Scientist: The target is methionyl-tRNA formyltransferase from Faecalibacterium sp. CAG:82-related_59_9, possibly a single domain of it: MLDKAMAEFKLSESAAHIHNWVRGMNPWPGAWFMTAGGKKIKVMECRVAPSHGEAPGTVLATKPLTVACGEGAVQLLHVVPEGKKPMDGTSFAAGLRLKTGDSL

The starting design is a 79-residue minibinder: MKLSKEEIISVLMIFKAYIYDHGLSAEGYKAIYEMLESFYEYVEALKEENPEDDDYQDYIDSLEYYERVVEKKIKELLQ

Backbone model:
Amino acid sequence: MLDKAMAEFKLSESAAHIHNWVRGMNPWPGAWFMTAGGKKIKVMECRVAPSHGEAPGTVLATKPLTVACGEGAVQLLHVVPEGKKPMDGTSFAAGLRLKTGDSL
Amino acid sequence: MKLSKEEIISVLMIFKAYIYDHGLSAEGYKAIYEMLESFYEYVEALKEENPEDDDYQDYIDSLEYYERVVEKKIKELLQ
């Protein structure tokens, strides 16, 4: 059985890989990444979206929260920030006051 | 007798399969929702008995997510 530490992914990976990883780590241990600010964010649901070469972690939209990856982008649809209750990605972005162009 | 963590994960995988791999009726999804709620309460009790063990919160997170998914599927079928 997988260890929780092994479920980490980096936004520098491709959106396609991240999407498959999120699906594969559900229901346990749950895929997660670290924000630039050092917060652990578990991802329960995401969707692949296009990007135009933005640096990984760049916020492309907030409704739904869309973040550039190494290739493509992911929409973070359902997340669990460390120590918090599950929320949709739009609510997560609002709570962090994220805007297009910010780095996640 | 209490389920092991491996058995809890196996039950979660069964829920995943029924939610995503089967086309259930609205009544079928309502039955799944009731099972999710019963299992949620069982795992919550295990969490209370094991307050130092973070794994139980992970199982609860997955159950809460599956309840939201099932609620959405019921809504879509009843529209």

Where does it sit?

Colleague: The structures and binding effects here are all computed, not measured. Binder helix 1 lies against the target loop carrying N26, P27 and W28. Helix 3 meets that loop too, along with target K4 and the strand residues K42, M44, E45, H78 and V80. Each variant is compared with the template, the best design so far.

Scientist: Would L12G+D58G be considered an affinity-maturing change?

Colleague: No, predicted affinity erodes sharply, and no reliable pose emerges. Binder L12 rests on target P27, while D58 forms salt bridges with target K4 and K42. Glycine can do neither and tends to destabilise helices, so either replacement could be responsible.

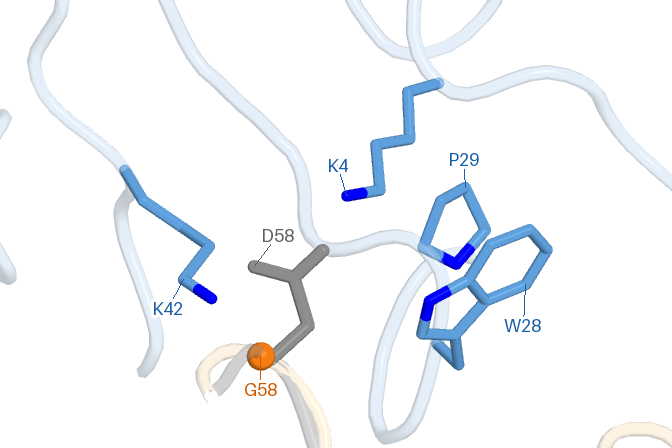
D58G with the variant laid onto the template's pose, showing the old side chain in gray, the new residue in orange and target K4, W28, P29 and K42 in blue. Dashes in these pictures mark polar contacts in a single prediction; the text goes by what most predictions agree on, which may be fewer bonds.

Scientist: How does Y20F+Y65F alter the way the binder recognises the target?

Colleague: Predicted recognition improves, and this becomes the template. F65 gives up tyrosine's hydrogen bond to target E45 but still lies against M44, E45 and H78, so the hydroxyl seems dispensable. Binder position 20 has no lasting target contact either way. The contacts don't show which replacement helps.

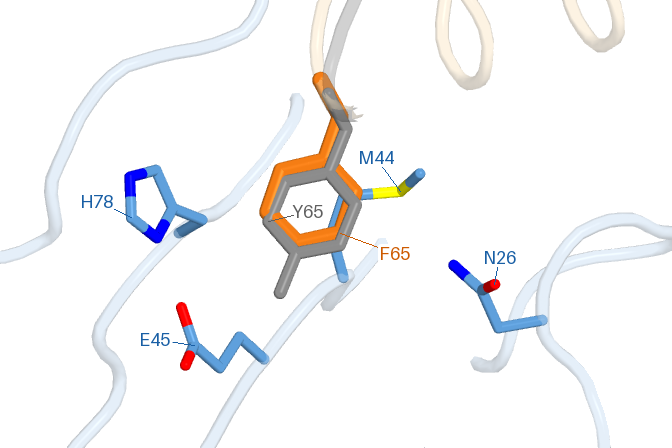
Y65F beside target N26, M44, E45 and H78.

Scientist: What's the binding outcome of R68M?

Colleague: A predicted improvement, so M68 is carried forward. In the template, the arginine only grazes target P86, M87 and D88, and methionine just brushes H78 and P86. An uncharged side chain may suit this partly nonpolar patch better, though such light contacts explain little.

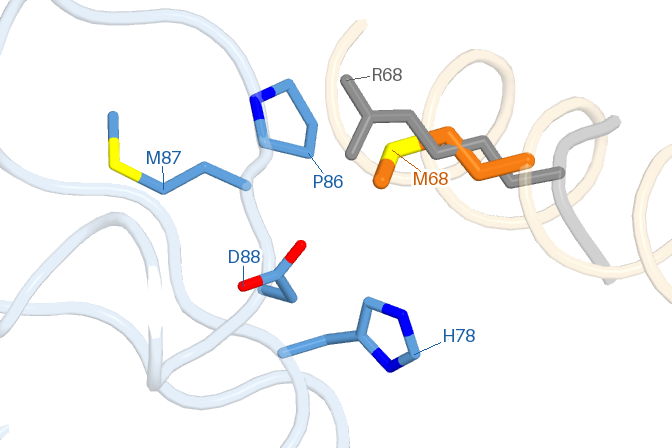
R68M with target H78, P86, M87 and D88.

Scientist: Does S62D+M68Q mature affinity?

Colleague: No, predicted affinity falls steeply, with no dependable pose. Binder S62 hydrogen-bonds to the backbone of target P27. Aspartate normally cannot donate that bond and would put a charge beside a carbonyl oxygen. That is a plausible cause, although Q68 also makes a lightly contacting position more polar.

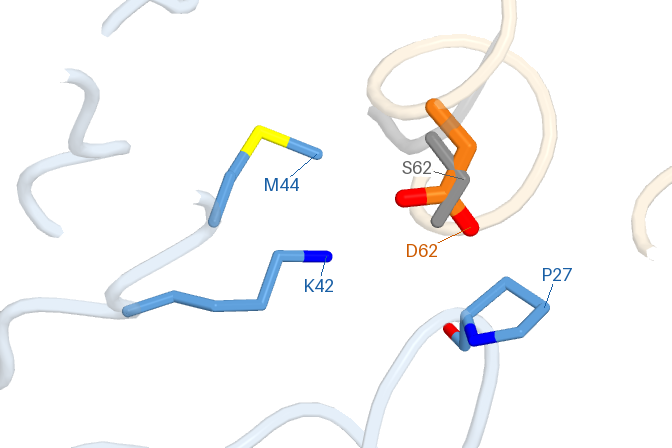
S62D near target P27, K42 and M44.

Scientist: What does D58N+F65I do to recognition?

Colleague: It worsens greatly in the prediction, and the binder has no convincing placement. D58 pairs with target K4 and K42 and hydrogen-bonds to W28; asparagine has a similar shape but no charge. Isoleucine, meanwhile, lacks the flat ring that F65 lays across target M44, E45 and H78. Either loss could matter.

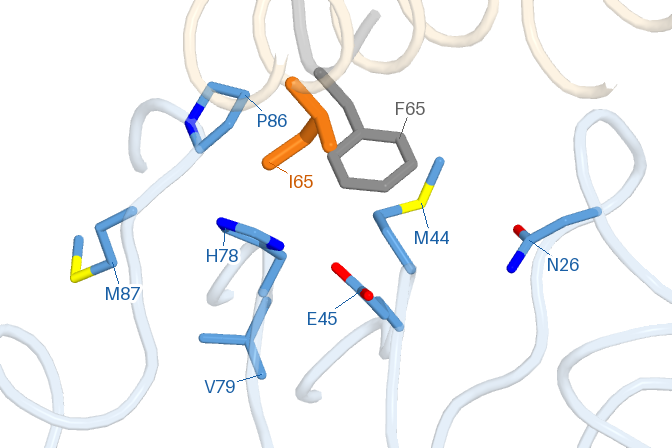
F65I among target residues including M44, E45, H78 and P86.

Scientist: What's the outcome of I9N?

Colleague: A reduction in predicted binding. I9, on binder helix 1, nestles against target W28, whereas asparagine only skims P27 and W28. This lone replacement suggests that the tryptophan's ring favors a hydrophobic neighbour.

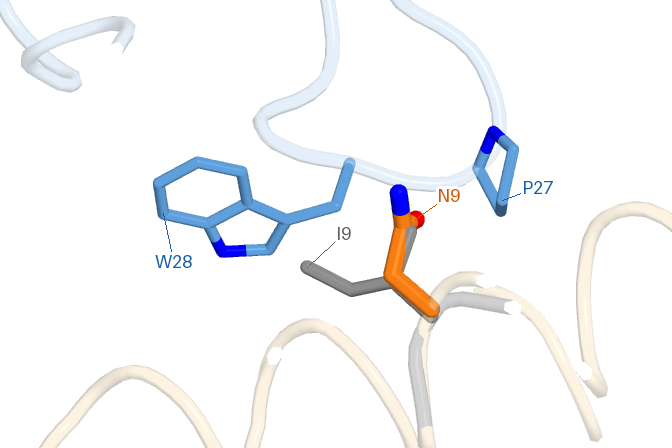
I9N next to target P27 and W28.

Scientist: Would K16R+K72E count as affinity-maturing?

Colleague: Yes, predicted affinity matures, and both join the template. R16 keeps the hydrogen bond to target N26's backbone but loses the one to R23. Binder position 72, previously without a stable contact, now hydrogen-bonds to target H78, while S62 loses its packing against P27. The new bond may help, but neither replacement is tested alone.

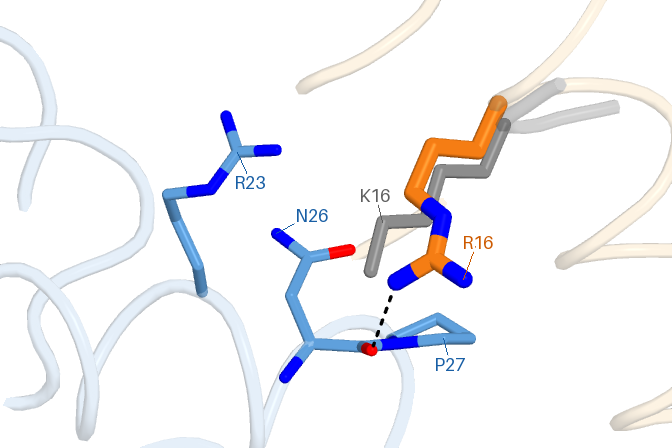
K16R alongside target R23, N26 and P27.

Scientist: How does S62I change recognition?

Colleague: Predicted recognition worsens. Isoleucine gains nonpolar contact with target P27, W28 and M44 but cannot hydrogen-bond to P27's backbone. Elsewhere, binder R16 loses its bond to N26, D54 its backbone bond to target K4, and D55 its contact with W28. The extra bulk probably nudges the binder out of position.

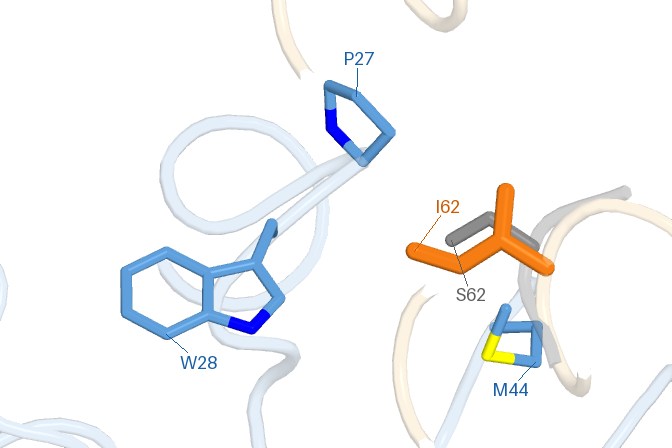
S62I with target P27, W28 and M44.

Scientist: And the binding outcome of Y59E+M68L?

Colleague: A large predicted reduction. E59 still touches target W28, but offers it a charge in place of an aromatic ring. Methionine at 68 by now sits against target H78, P86 and M87, whereas leucine only grazes H78 and P86. Binder K5 gains contact with W28, but D54 and D55 lose their salt bridges to target K4. The blame can't be divided from this pair.

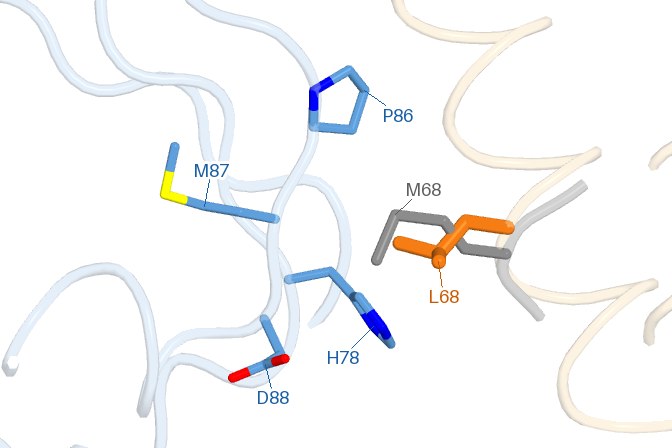
M68L beside target H78, P86, M87 and D88.

Scientist: Is D61I+S62T an affinity-maturing change?

Colleague: No, predicted affinity erodes. I61 touches target V80 and P86 but forfeits aspartate's salt bridge to K42. T62 preserves the hydrogen bond to P27's backbone. Binder M68 also gains contact with target D88, while F65 loses E45. The missing charge pair is a reasonable suspect, though threonine's added methyl may contribute.

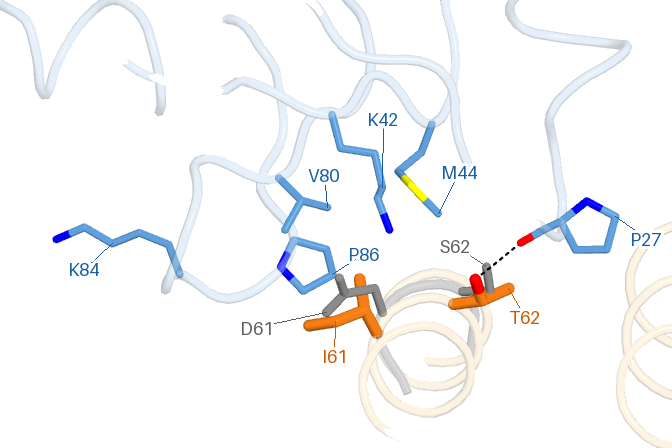
D61I+S62T near target P27, K42, M44, V80, K84 and P86.

Scientist: How is recognition affected by E64Q+M68L?

Colleague: It improves in the prediction, making this the template. Q64 gives up a salt bridge to target K85 but stays against P86, and L68 narrows its contacts to P86. The contacts don't explain the gain. Since leucine is acceptable here, Y59E looks the likelier culprit in the earlier pairing.

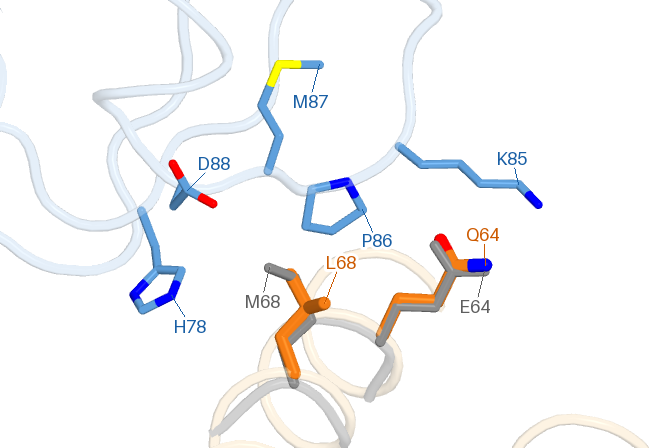
E64Q+M68L with target H78, K85, P86, M87 and D88.

Scientist: What comes of I9S+S62T?

Colleague: A large reduction in predicted binding. Serine at 9 makes only glancing contact with target P27 and W28, much as asparagine does. T62 keeps the backbone bond to P27 and adds packing there. Lost hydrophobic cover on W28 probably hurts, but threonine isn't cleared, since both variants containing it lose ground.

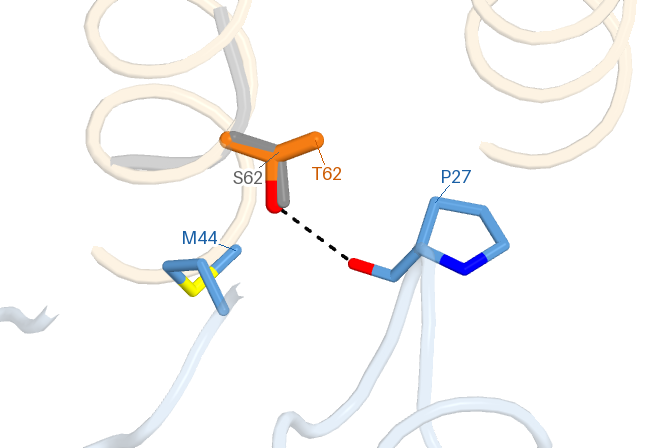
S62T beside target P27 and M44.

Scientist: Would L12I+R16F mature affinity?

Colleague: No, it erodes predicted affinity severely. I12 still meets target P27, but F16 cannot supply arginine's hydrogen bond to the N26 backbone and finds no lasting contact. That suggests position 16 needs a long hydrogen-bond donor, although isoleucine's different branching could also cost something.

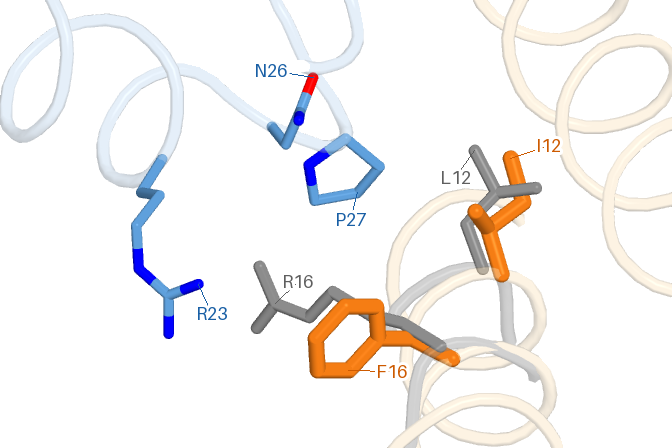
L12I+R16F near target R23, N26 and P27.

Scientist: How does D58Y+F65D alter recognition?

Colleague: Predicted recognition is far worse, without a trustworthy pose. Tyrosine puts a bulky neutral ring where D58 pairs with target K4 and K42. Aspartate at 65 removes the ring covering target M44, E45, H78 and P86, and could repel E45. Both look like chemical mismatches.

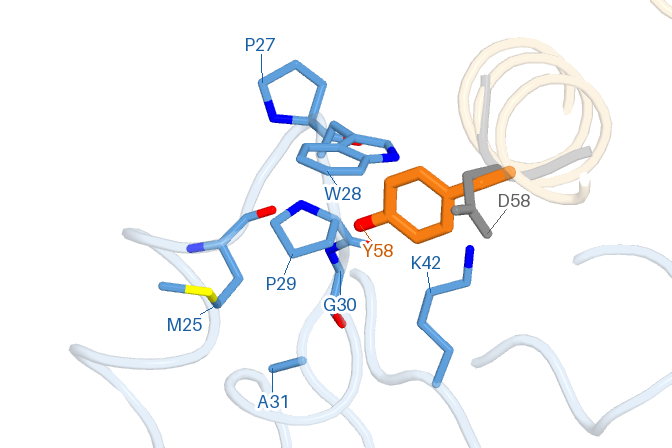
D58Y with the variant laid onto the template's pose, among target residues including P27, W28, P29 and K42.

Scientist: What's the binding outcome of S62G?

Colleague: A predicted reduction. Glycine loses the hydrogen bond to target P27's backbone and merely brushes M44. With both a larger and a smaller residue faring worse on their own, serine's compact hydroxyl seems to be what fits.

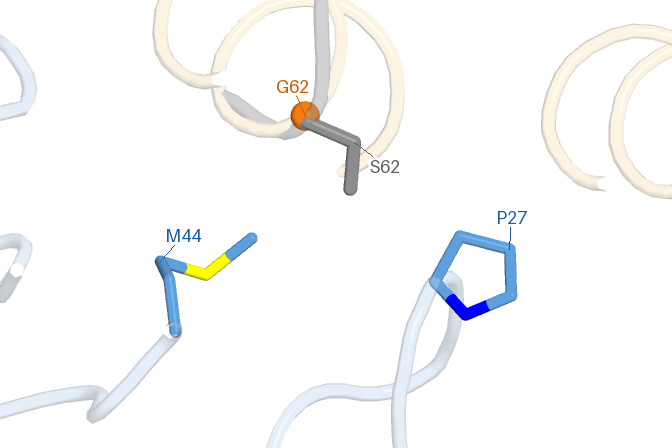
S62G with target P27 and M44.

Scientist: Does D58T+Q64L qualify as affinity-maturing?

Colleague: No, predicted affinity drops a long way. T58 hydrogen-bonds to target K4 and touches W28 and P29, but the salt bridges to K4 and K42 are gone. L64 keeps contact with target P86. Binder D55 gains a hydrogen bond to W28, and L68 shifts from P86 to H78 and M87. These gains apparently don't offset the lost charge, though L64 may share the blame.

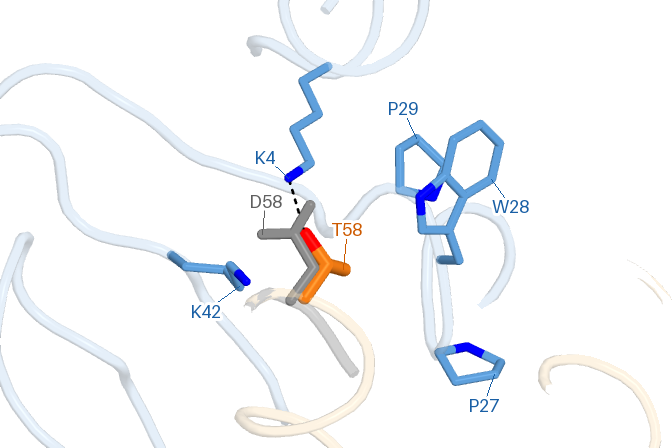
D58T near target K4, P27, W28, P29 and K42.

Scientist: What happens to recognition with V69H?

Colleague: It is predicted to worsen. Binder V69 only grazes target H78, and histidine makes no persistent contact. So small a change at the interface doesn't account for the result.

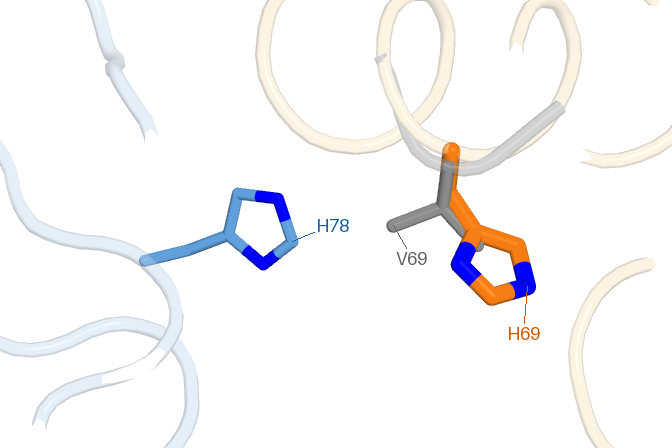
V69H beside target H78.

Scientist: What's the outcome of I9L+F65M?

Colleague: A large predicted reduction. L9 lies against target P27 instead of W28. M65 retains target M44, H78 and P86 but loses E45, and binder R16 gains a bond to R23's backbone. Both replacements are hydrophobic, so shape probably matters at one or both positions.

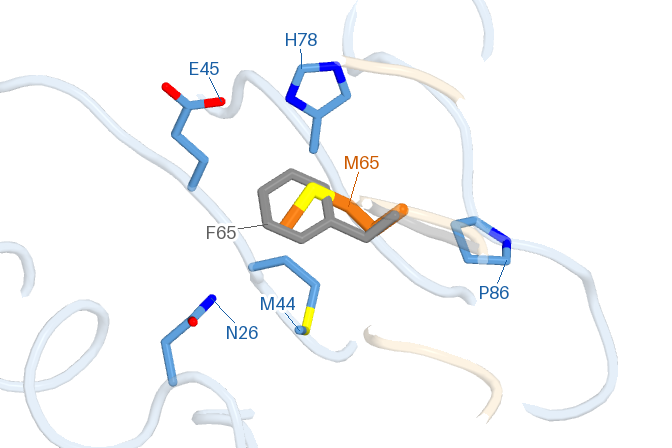
F65M with target N26, M44, E45, H78 and P86.

Scientist: Which design comes out best overall?

Colleague: The template carrying K16R+Y20F+E64Q+Y65F+R68L+K72E. Its predicted binding is far better than the start's, and its interface is modelled with confidence.

Its sequence is: MKLSKEEIISVLMIFRAYIFDHGLSAEGYKAIYEMLESFYEYVEALKEENPEDDDYQDYIDSLQFYELVVEEKIKELLQ

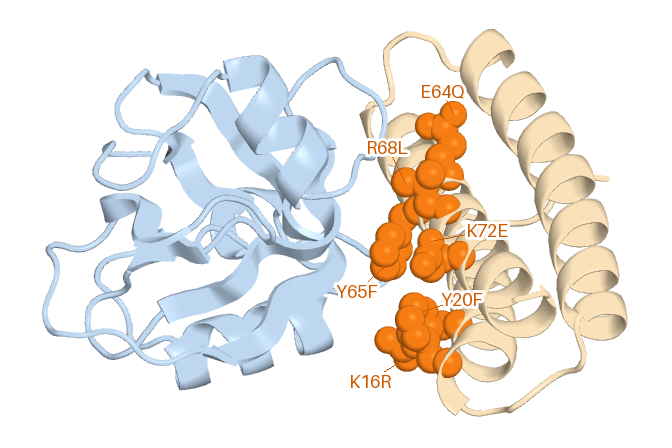
The final complex, with the target pale blue, the binder pale orange and side chains that differ from the start as orange spheres.

Scientist: So what does this target want from a binder?

Colleague: The predictions favor hydrophobic cover for its P27 and W28, from binder I9, L12, M13 and Y59. They favor hydrogen-bond donors for that loop's backbone: a long one such as R16 for N26, and the small S62 for P27. Acidic D55, D58 and D61 complement target K4 and K42. An aromatic ring at binder 65 spans target M44, E45, H78 and P86, with uncharged Q64 and L68 beside P86.

They disfavor polar residues at binder 9, enlarging or removing the side chain at 62, and histidine at 69. Variants that lose the charge at 58 or 61, the donor at 16, or the ring at 59 or 65 also fare worse. That evidence comes from paired replacements, so it is less certain, but it favors keeping those features.